Designing a minibinder against a fungal YbaK domain protein

The target is a YbaK/aminoacyl-tRNA synthetase-associated domain-containing protein from a fungus of uncertain classification. The site in question combines a beta strand, whose backbone is open to hydrogen bonding, with nearby loops and helices that carry both hydrophobic and charged side chains.

The target sequence, possibly one domain of the full protein: MNYNGMLNFPSFRLLAPSQAHLCKSVVFENTRCTHNEISNPLNSKYYCVIVQYVASINTQKLMNYVRALNNNLISRKNYNMRLTSPENSLALTGFDYGGVSPIGMKQPVPVILSEAIVELQPPVFFLGAGHVDWKIAMPIDDFLKATKCFMADLS

The starting design, a 78-residue minibinder: MENGEKLDFKLIGIFIIKFRDKDGKIKEIIIELKDKDIDEIKKLLDEKRKKMREYYDDEKDLEKIDKFFENLKEELDR

The two are predicted to dock like this:
């Protein structure tokens, strides 16, 4: 769905089409990373992971995906993907826990989007907007074009 | 894999902020970015921030509104 589709889809303008359209953004940290940088998205200390609220994150699949981003050149022993602390998440993103937005983050944390989100119909999703009770809704295609984020099977 | 590119916020042609006001009612603010330059977008963001603030009285909520819109404006300057 693009700009025109979003304006013409009445359920999008009133309510989320389903609970599956509600998404959260959480910052994962590689606790065994040998550096503290995020400038190389193929080998970053942190990743902003976007999943549906109704989904759980398969951390083994996340680790395998992140390692594959760097062509599997770094040993598995140097990976341990954990949610970072709320304090560190705030410092990285500029948004409190429960309200992280992948748009407008204070630092350019690399973004990984769950593939399940790309399959949504209608193709819109609802993201955090800096407050637990606020959502920012947008066309998925526009988000992909704007961010050029990674996409991974995390289920 | 194409990575390392800066987020291009303007490629999001439209987004909608959905929120609960102080009375628990669901409100929305529509932000259309398509065909606007940077200065027009900043003016639009300031207008929408002011409008969103009208729905809240709590200073903590007002600060969060201001912070969110400030972060969006900073994204435009990257």
């Amino acid at each position: 769905m693009n700009y025109n589709g979003m304006l013409n889809f009445p359920s999008f303008r009133l309510l989320a089409p389903s609970q599956a359209h509600l998404c959260k953004s959480v910052v994962f940290e590689n606790t065994r990373c040998t550096h503290n940088e995020i400038s190389n998205p193929l080998n970053s200390k942190y990743y902003c992971v976007i999943v549906q609220y109704v989904a759980s994150i398969n951390t083994q699949k996340l680790m395998n995906y992140v390692r594959a981003l760097n062509n599997n050149l770094i040993s598995r022993k140097n990976y341990n993907m954990r949610l970072t602390s709320p304090e560190n998440s705030l410092a990285l993103t500029g948004f409190d826990y429960g309200g992280v937005s992948p748009i407008g983050m204070k630092q350019p944390v690399p973004v990984i989007l769950s593939e399940a989100i790309v399959e949504l119909q209608p193709p819109v999703f609802f993201l955090g907007a800096g407050h637990v009770d606020w959502k920012i809704a947008m066309p998925i295609d526009d988000f992909l074009k704007a961010t050029k984020c990674f996409m991974a099977d995390l289920s | 894999m194409e990575n390392g590119e800066k987020l291009d916020f303007k490629l999001i042609g439209i987004f909608i902020i959905k929120f609960r006001d102080k009375d628990g009612k669901i409100k929305e603010i529509i932000i259309e970015l398509k065909d606007k330059d940077i200065d027009e977008i900043k003016k639009l963001l300031d207008e929408k921030r002011k409008k969103m603030r009208e729905y809240y009285d709590d200073e903590k909520d007002l600060e969060k509104i201001d912070k969110f819109f400030e972060n969006l404006k900073e994204e435009l300057d990257r």

The binder meets the target mainly through its N-terminal loop, first strand and second helix. Nobody has measured binding here, and every structure and effect below is a computed prediction.

1. In terms of predicted binding, I16N is neither a gain nor a loss relative to the starting design. Ile16, in the binder's first strand, makes a backbone-to-backbone hydrogen bond with target Ala137, and asparagine keeps it. That bond needs no particular side chain, which may explain the tolerance. The starting design stays.

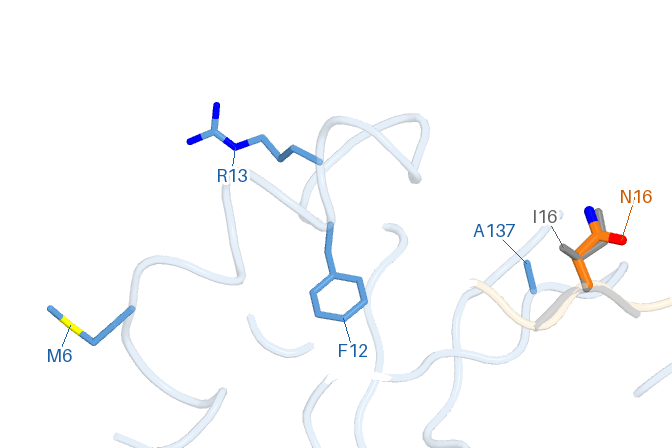
The I16N swap, with the old side chain in gray, the new one in orange, and target Met6, Phe12, Arg13 and Ala137 in blue. The close-ups each come from a single predicted structure, whose polar contacts are dashed; the text follows the consensus of the predictions, so the two can differ.

2. In the G4F mutant, the modelled interaction with the target is preserved. Gly4 in the binder's N-terminal loop only grazes target Pro41, whereas phenylalanine rests against Pro41, Pro110 and Phe150. Meanwhile binder Asn3 loses its own contact with Phe150, so one residue may simply be replacing another. The swap is not kept.

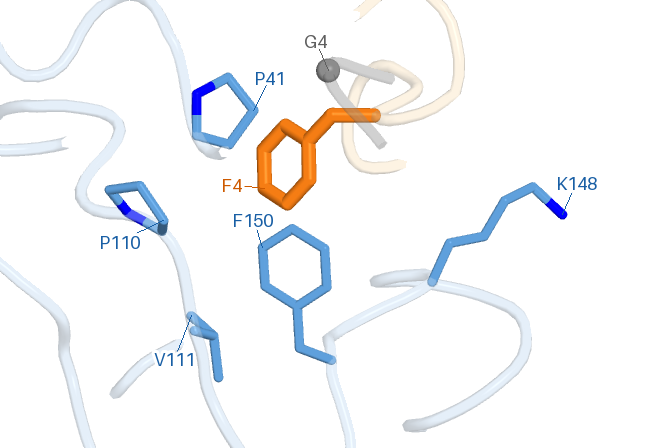
G4F beside target Pro41, Pro110 and Phe150.

3. Per the model, I12N severely impairs recognition of the target. Ile12, in the same loop, nestles among target Ile103, Met138, Asp142 and Ala146. Asparagine finds no lasting contact, and the hydrogen bond from binder Gly13 to target Asp142 disappears too. This largely hydrophobic patch probably offers a polar amide little in return for giving up water.

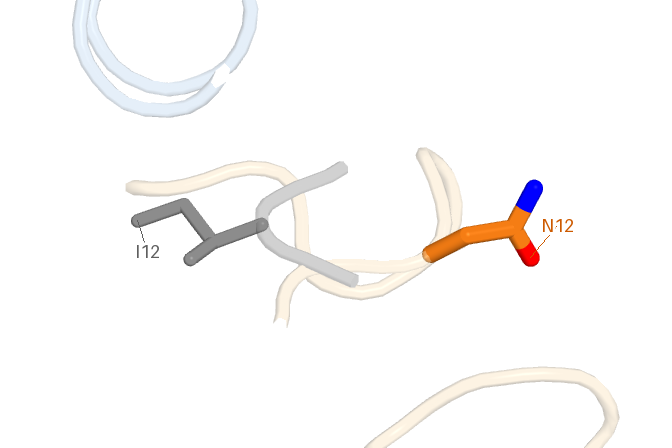
I12N, with the old binder superimposed on the new pose.

4. L11E is expected to strengthen the complex. Both leucine and glutamate at this loop position lie against target Lys145 and Ala146. Elsewhere, binder Asn3 gains contact with target Pro110 and Val111, including a hydrogen bond to the Val111 backbone, while some contacts with target Ile103 and Lys148 drop away. A polar residue may suit the lysine's surroundings and let the loop resettle, though no salt bridge to Lys145 appears. This mutant becomes the best design so far.

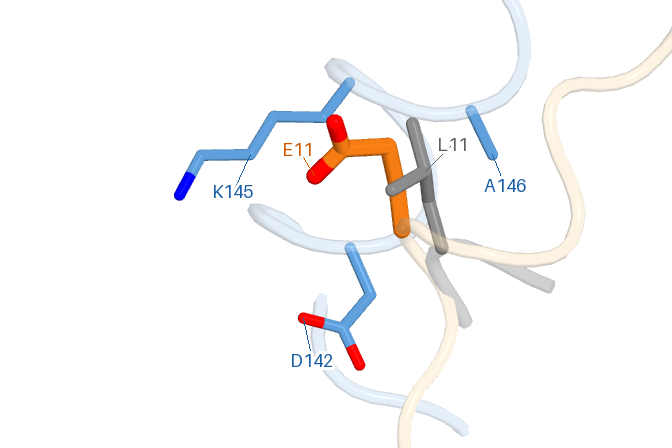
L11E with target Asp142, Lys145 and Ala146.

5. F19E is predicted to leave the binder holding the target far less tightly. Phe19, in the first strand, leans on target Trp134, and glutamate still reaches that ring, so the contacts alone don't explain the drop. A likely cause is chemistry: a carboxylate is a poor substitute for an aromatic ring against tryptophan.

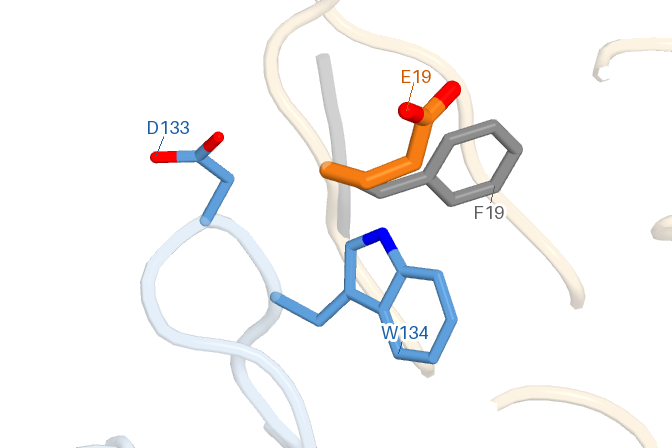
F19E next to target Asp133 and Trp134.

6. For computed binding, M1L is no step forward or back from the best design so far. Neither methionine nor leucine at the binder's N-terminal tip stays in touch with the target, so there is little to gain or lose. Met1 remains.

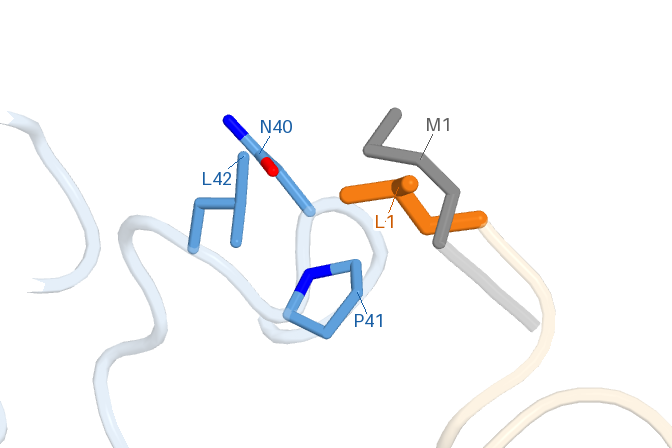
M1L with target Asn40, Pro41 and Leu42.

7. With E11S and F19W together, the predicted interaction holds steady. Serine keeps the loop against target Lys145 and Ala146, and tryptophan keeps the strand against target Trp134. This suggests that binder position 11 can do without a negative charge and position 19 accepts another aromatic ring, although opposite effects could be cancelling. Neither swap is kept.

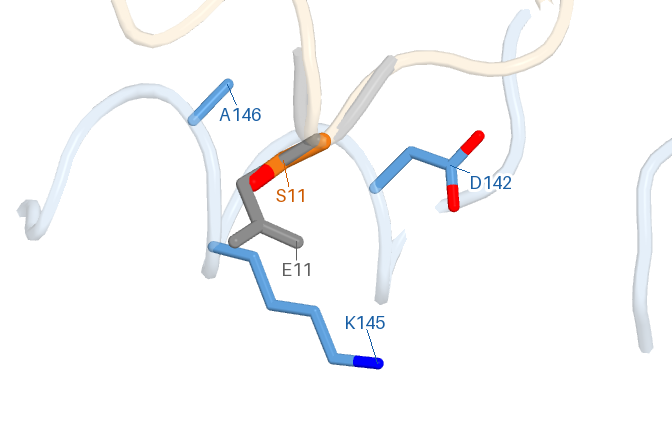
E11S near target Asp142, Lys145 and Ala146.

8. According to the model, K67H probably leaves recognition intact. Lys67, in the binder's second helix, touches target Gly94 and hydrogen-bonds to its backbone. Histidine loses the close fit but supplies the hydrogen bond, and binder Ile14 picks up target Pro139. Lysine stays.

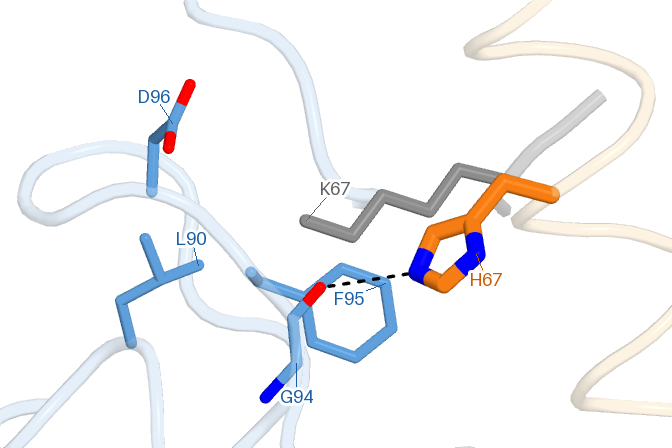
K67H alongside target Gly94, Phe95 and Asp96.

9. I26G is expected to leave the strength of the complex unchanged. Removing this side chain from the binder's second strand ends its contact with target Leu14. However, binder Lys18 gains a hydrogen bond to the Leu14 backbone and binder Lys34 reaches target Tyr3, which may compensate. The swap is set aside.

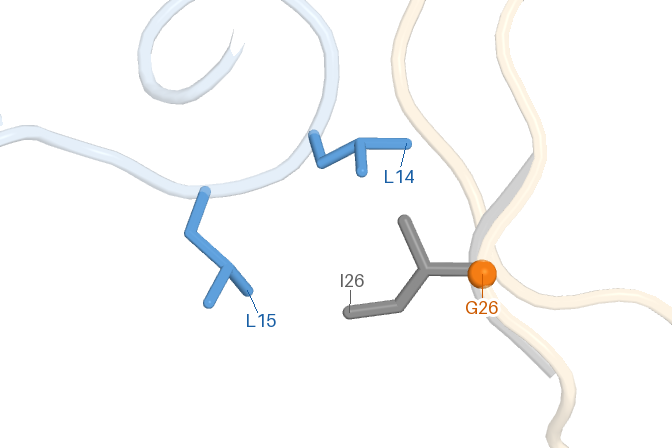
I26G with target Leu14 and Leu15.

10. E28D with E75F loosens the binder's predicted grip. Position 28, in the second strand, has no stable target contact with either acid. In the second helix, Phe75 meets target Gly104 as glutamate did, but binder Asn71 loses target Phe95. The bulky ring may disturb the helix's fit, though the two swaps cannot be judged separately.

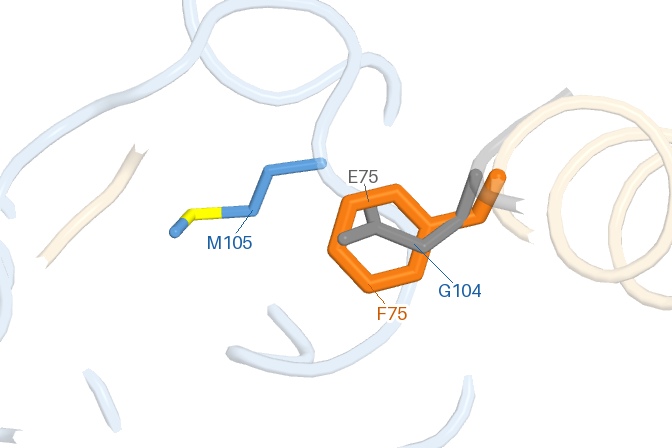
E75F beside target Gly104 and Met105.

11. In terms of modelled binding, D8S with F68I is a step backward from the best design so far. In the loop, Ser8 loses the backbone hydrogen bond that aspartate made with target Ala146. In the second helix, Phe68 spans target Phe95, Ala129 and Ile136, and the smaller isoleucine no longer reaches Ile136. Either loss could matter, as could the looser fit of binder Asn3.

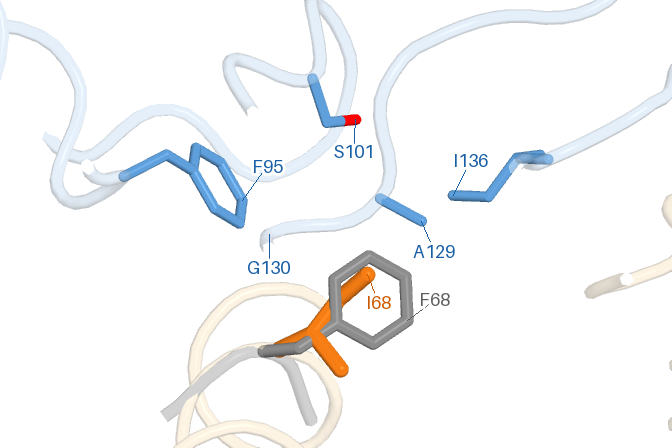
F68I among target Phe95, Ala129 and Ile136.

12. In the mutant carrying L7V and L72I, the predicted interaction is strengthened. Val7 in the loop keeps target Ile103 and Ala146 but gives up Thr147, while position 72 in the second helix touches Ile103 before and after. Binder Ile14 gains target Pro139, and binder Glu75 gains a hydrogen bond to the target's Gly104 backbone. Reshaping the hydrophobic pair around Ile103 may seat the binder better, but neither swap can claim the credit alone. Both join L11E in the best design so far.

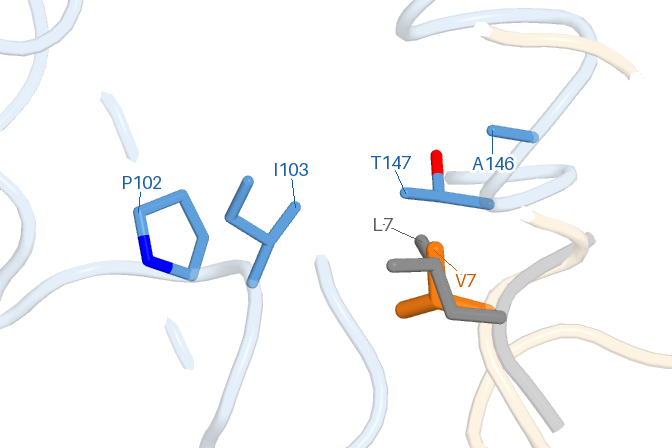
L7V with target Ile103, Ala146 and Thr147.

13. Per the model, N71Q probably makes no difference to recognition. Asn71, in the second helix, hydrogen-bonds to the backbone of target Gly94. The longer glutamine bonds instead to the backbones of target Thr93 and Gly104, keeps Phe95 and reaches Lys106. The exchange appears to be an even one, and asparagine stays.

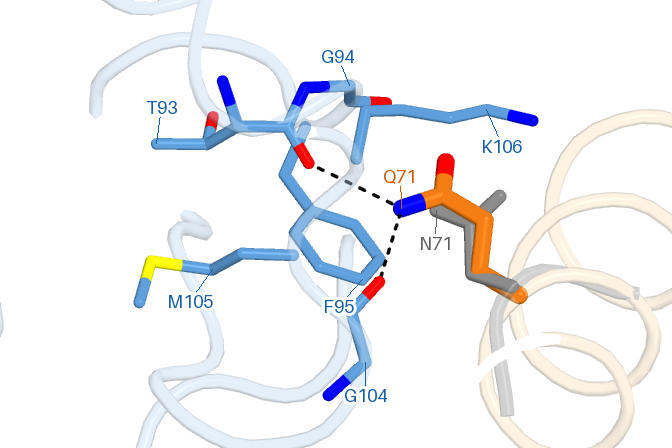
N71Q amid target Thr93, Gly94, Phe95, Gly104 and Lys106.

14. E5Y with I14V is expected to leave the complex about as strong as before. Glu5 in the loop has no steady partner, whereas tyrosine hydrogen-bonds to the backbone of target Pro102 and settles among residues including Met105, Pro108 and Val111. But binder Asn3 loses its hold on target Pro110 and Val111, and Val14 in the first strand only brushes target Pro139, where isoleucine sat firmly. Gains and losses may offset each other, and neither swap is adopted.

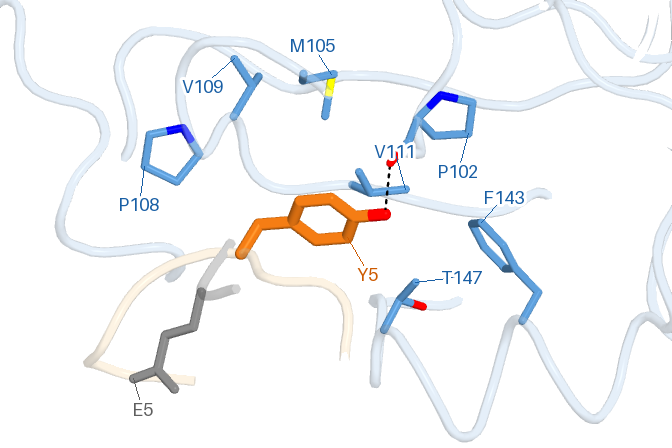
E5Y with target Pro102, Met105, Pro108 and Val111.

15. K18F is predicted to leave the binder attached just as tightly. This first-strand position keeps its backbone pairing with target Lys135 and its contact with Phe126. The ring adds target Ala137 but cannot make lysine's hydrogen bond to the target's Leu14 backbone, apparently a fair trade. Lys18 remains.

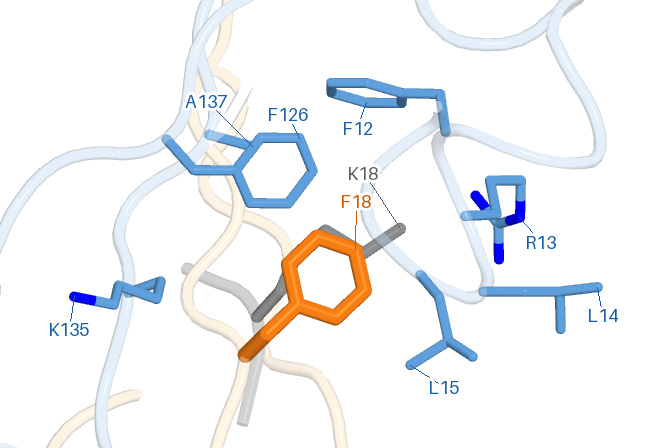
K18F near target Leu14, Phe126, Lys135 and Ala137.

16. For computed binding, I26L with I65A is level with the best design so far. Leu26, in the second strand, only skims target Leu14 and Leu15, which isoleucine pressed against. Ala65, in the second helix, still meets target Trp134 despite its smaller size. Neither position seems to require isoleucine, but the swaps are not kept.

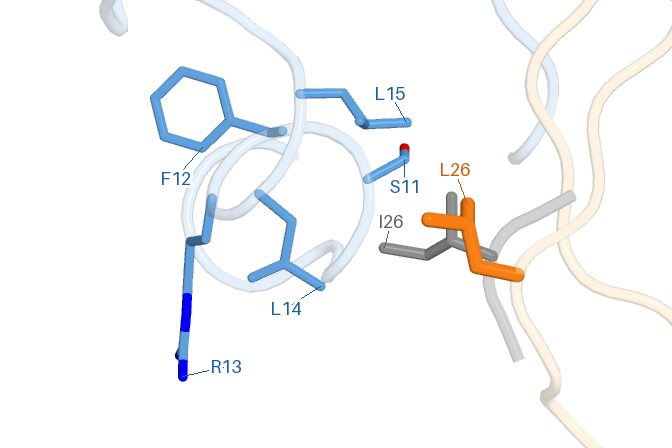
I26L beside target Arg13, Leu14 and Leu15.

17. In the I17S mutant, the modelled interaction is greatly weakened. The contacts don't account for this: Ile17, in the first strand, hardly meets target Lys135, and serine only grazes Lys135 and Ile136. Isoleucine favors beta strands and may support the binder's own core, so serine could unsettle the strand that pairs with the target.

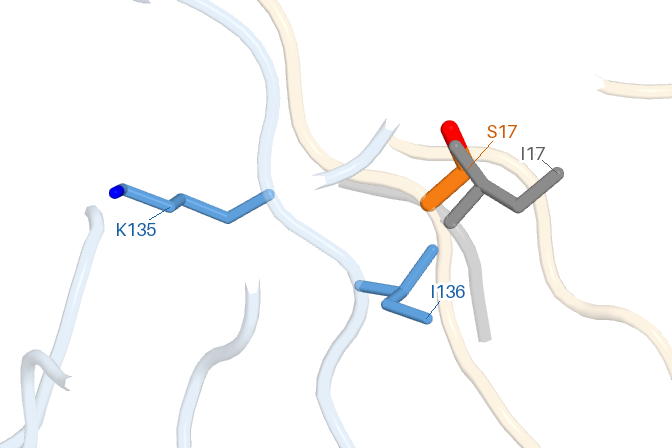
I17S with target Lys135 and Ile136.

18. Combining E5Y and K18F is expected to leave binding unchanged. Tyr5 again bonds to the target's Pro102 backbone while binder Asn3 lets go of target Pro110 and Val111. Phe18 again trades the bond to target Leu14 for nonpolar contacts, here with Leu15 and Ala137. Since Asn3 gives way in both tyrosine mutants, binder positions 3 and 5 may compete for the same surface. Neither swap is carried forward.

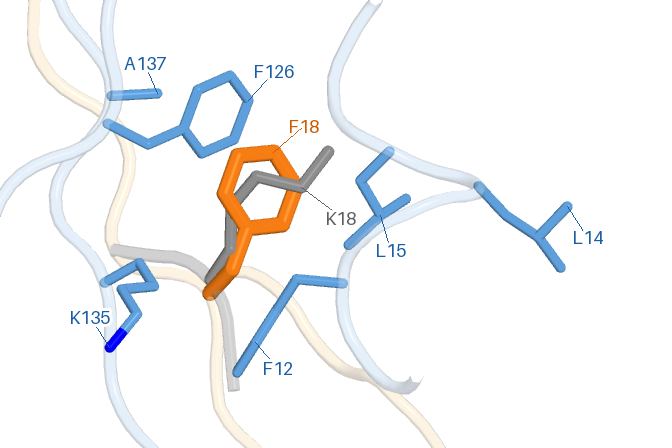
K18F among target Leu14, Leu15, Phe126 and Ala137.

19. K67R probably leaves the binder's modelled grip just as tight. Arginine in the second helix loses lysine's hydrogen bond to target Gly94 and keeps only a glancing contact. As histidine retains the bond and fares the same, that bond seems to contribute little. Lys67 stays.

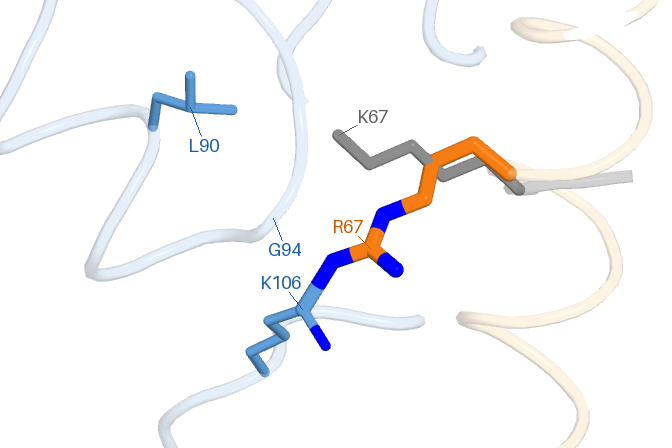
K67R near target Leu90, Gly94 and Lys106.

The best design overall is mutant 12, which carries L7V, L11E and L72I. It is predicted to bind far better than the starting design, and its interface is modelled with confidence.

Its sequence: MENGEKVDFKEIGIFIIKFRDKDGKIKEIIIELKDKDIDEIKKLLDEKRKKMREYYDDEKDLEKIDKFFENIKEELDR

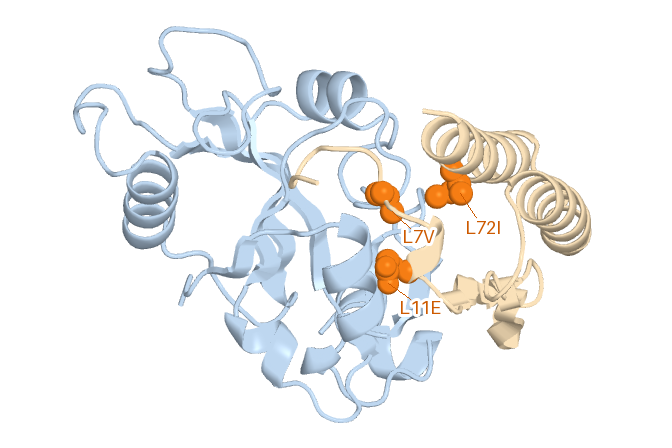
The final complex, with the target in pale blue, the binder in pale orange, and side chains that differ from the start as orange spheres.

So what does this target want? The predictions favor a binder strand that pairs, through the backbone at positions 16 and 18, with target Ala137 and Lys135. Those two positions tolerate the very different side chains tried. Nearby, the predictions favor hydrophobic residues: isoleucine at 12 against target Met138 and Ala146, isoleucine at 17, perhaps for structural support, and an aromatic ring at 19 against target Trp134.

Around that core, they favor a polar residue at binder position 11 beside target Lys145, and the pair Val7 and Ile72 against target Ile103. Binder Asp8, Phe68 and Glu75 look worth keeping, though that evidence comes only from paired swaps. The main thing to avoid is a small polar or charged side chain at 12, 17 or 19. Extra aromatic rings at 4, 5 or 18 bring no predicted gain, possibly because each new contact comes at the cost of an existing one.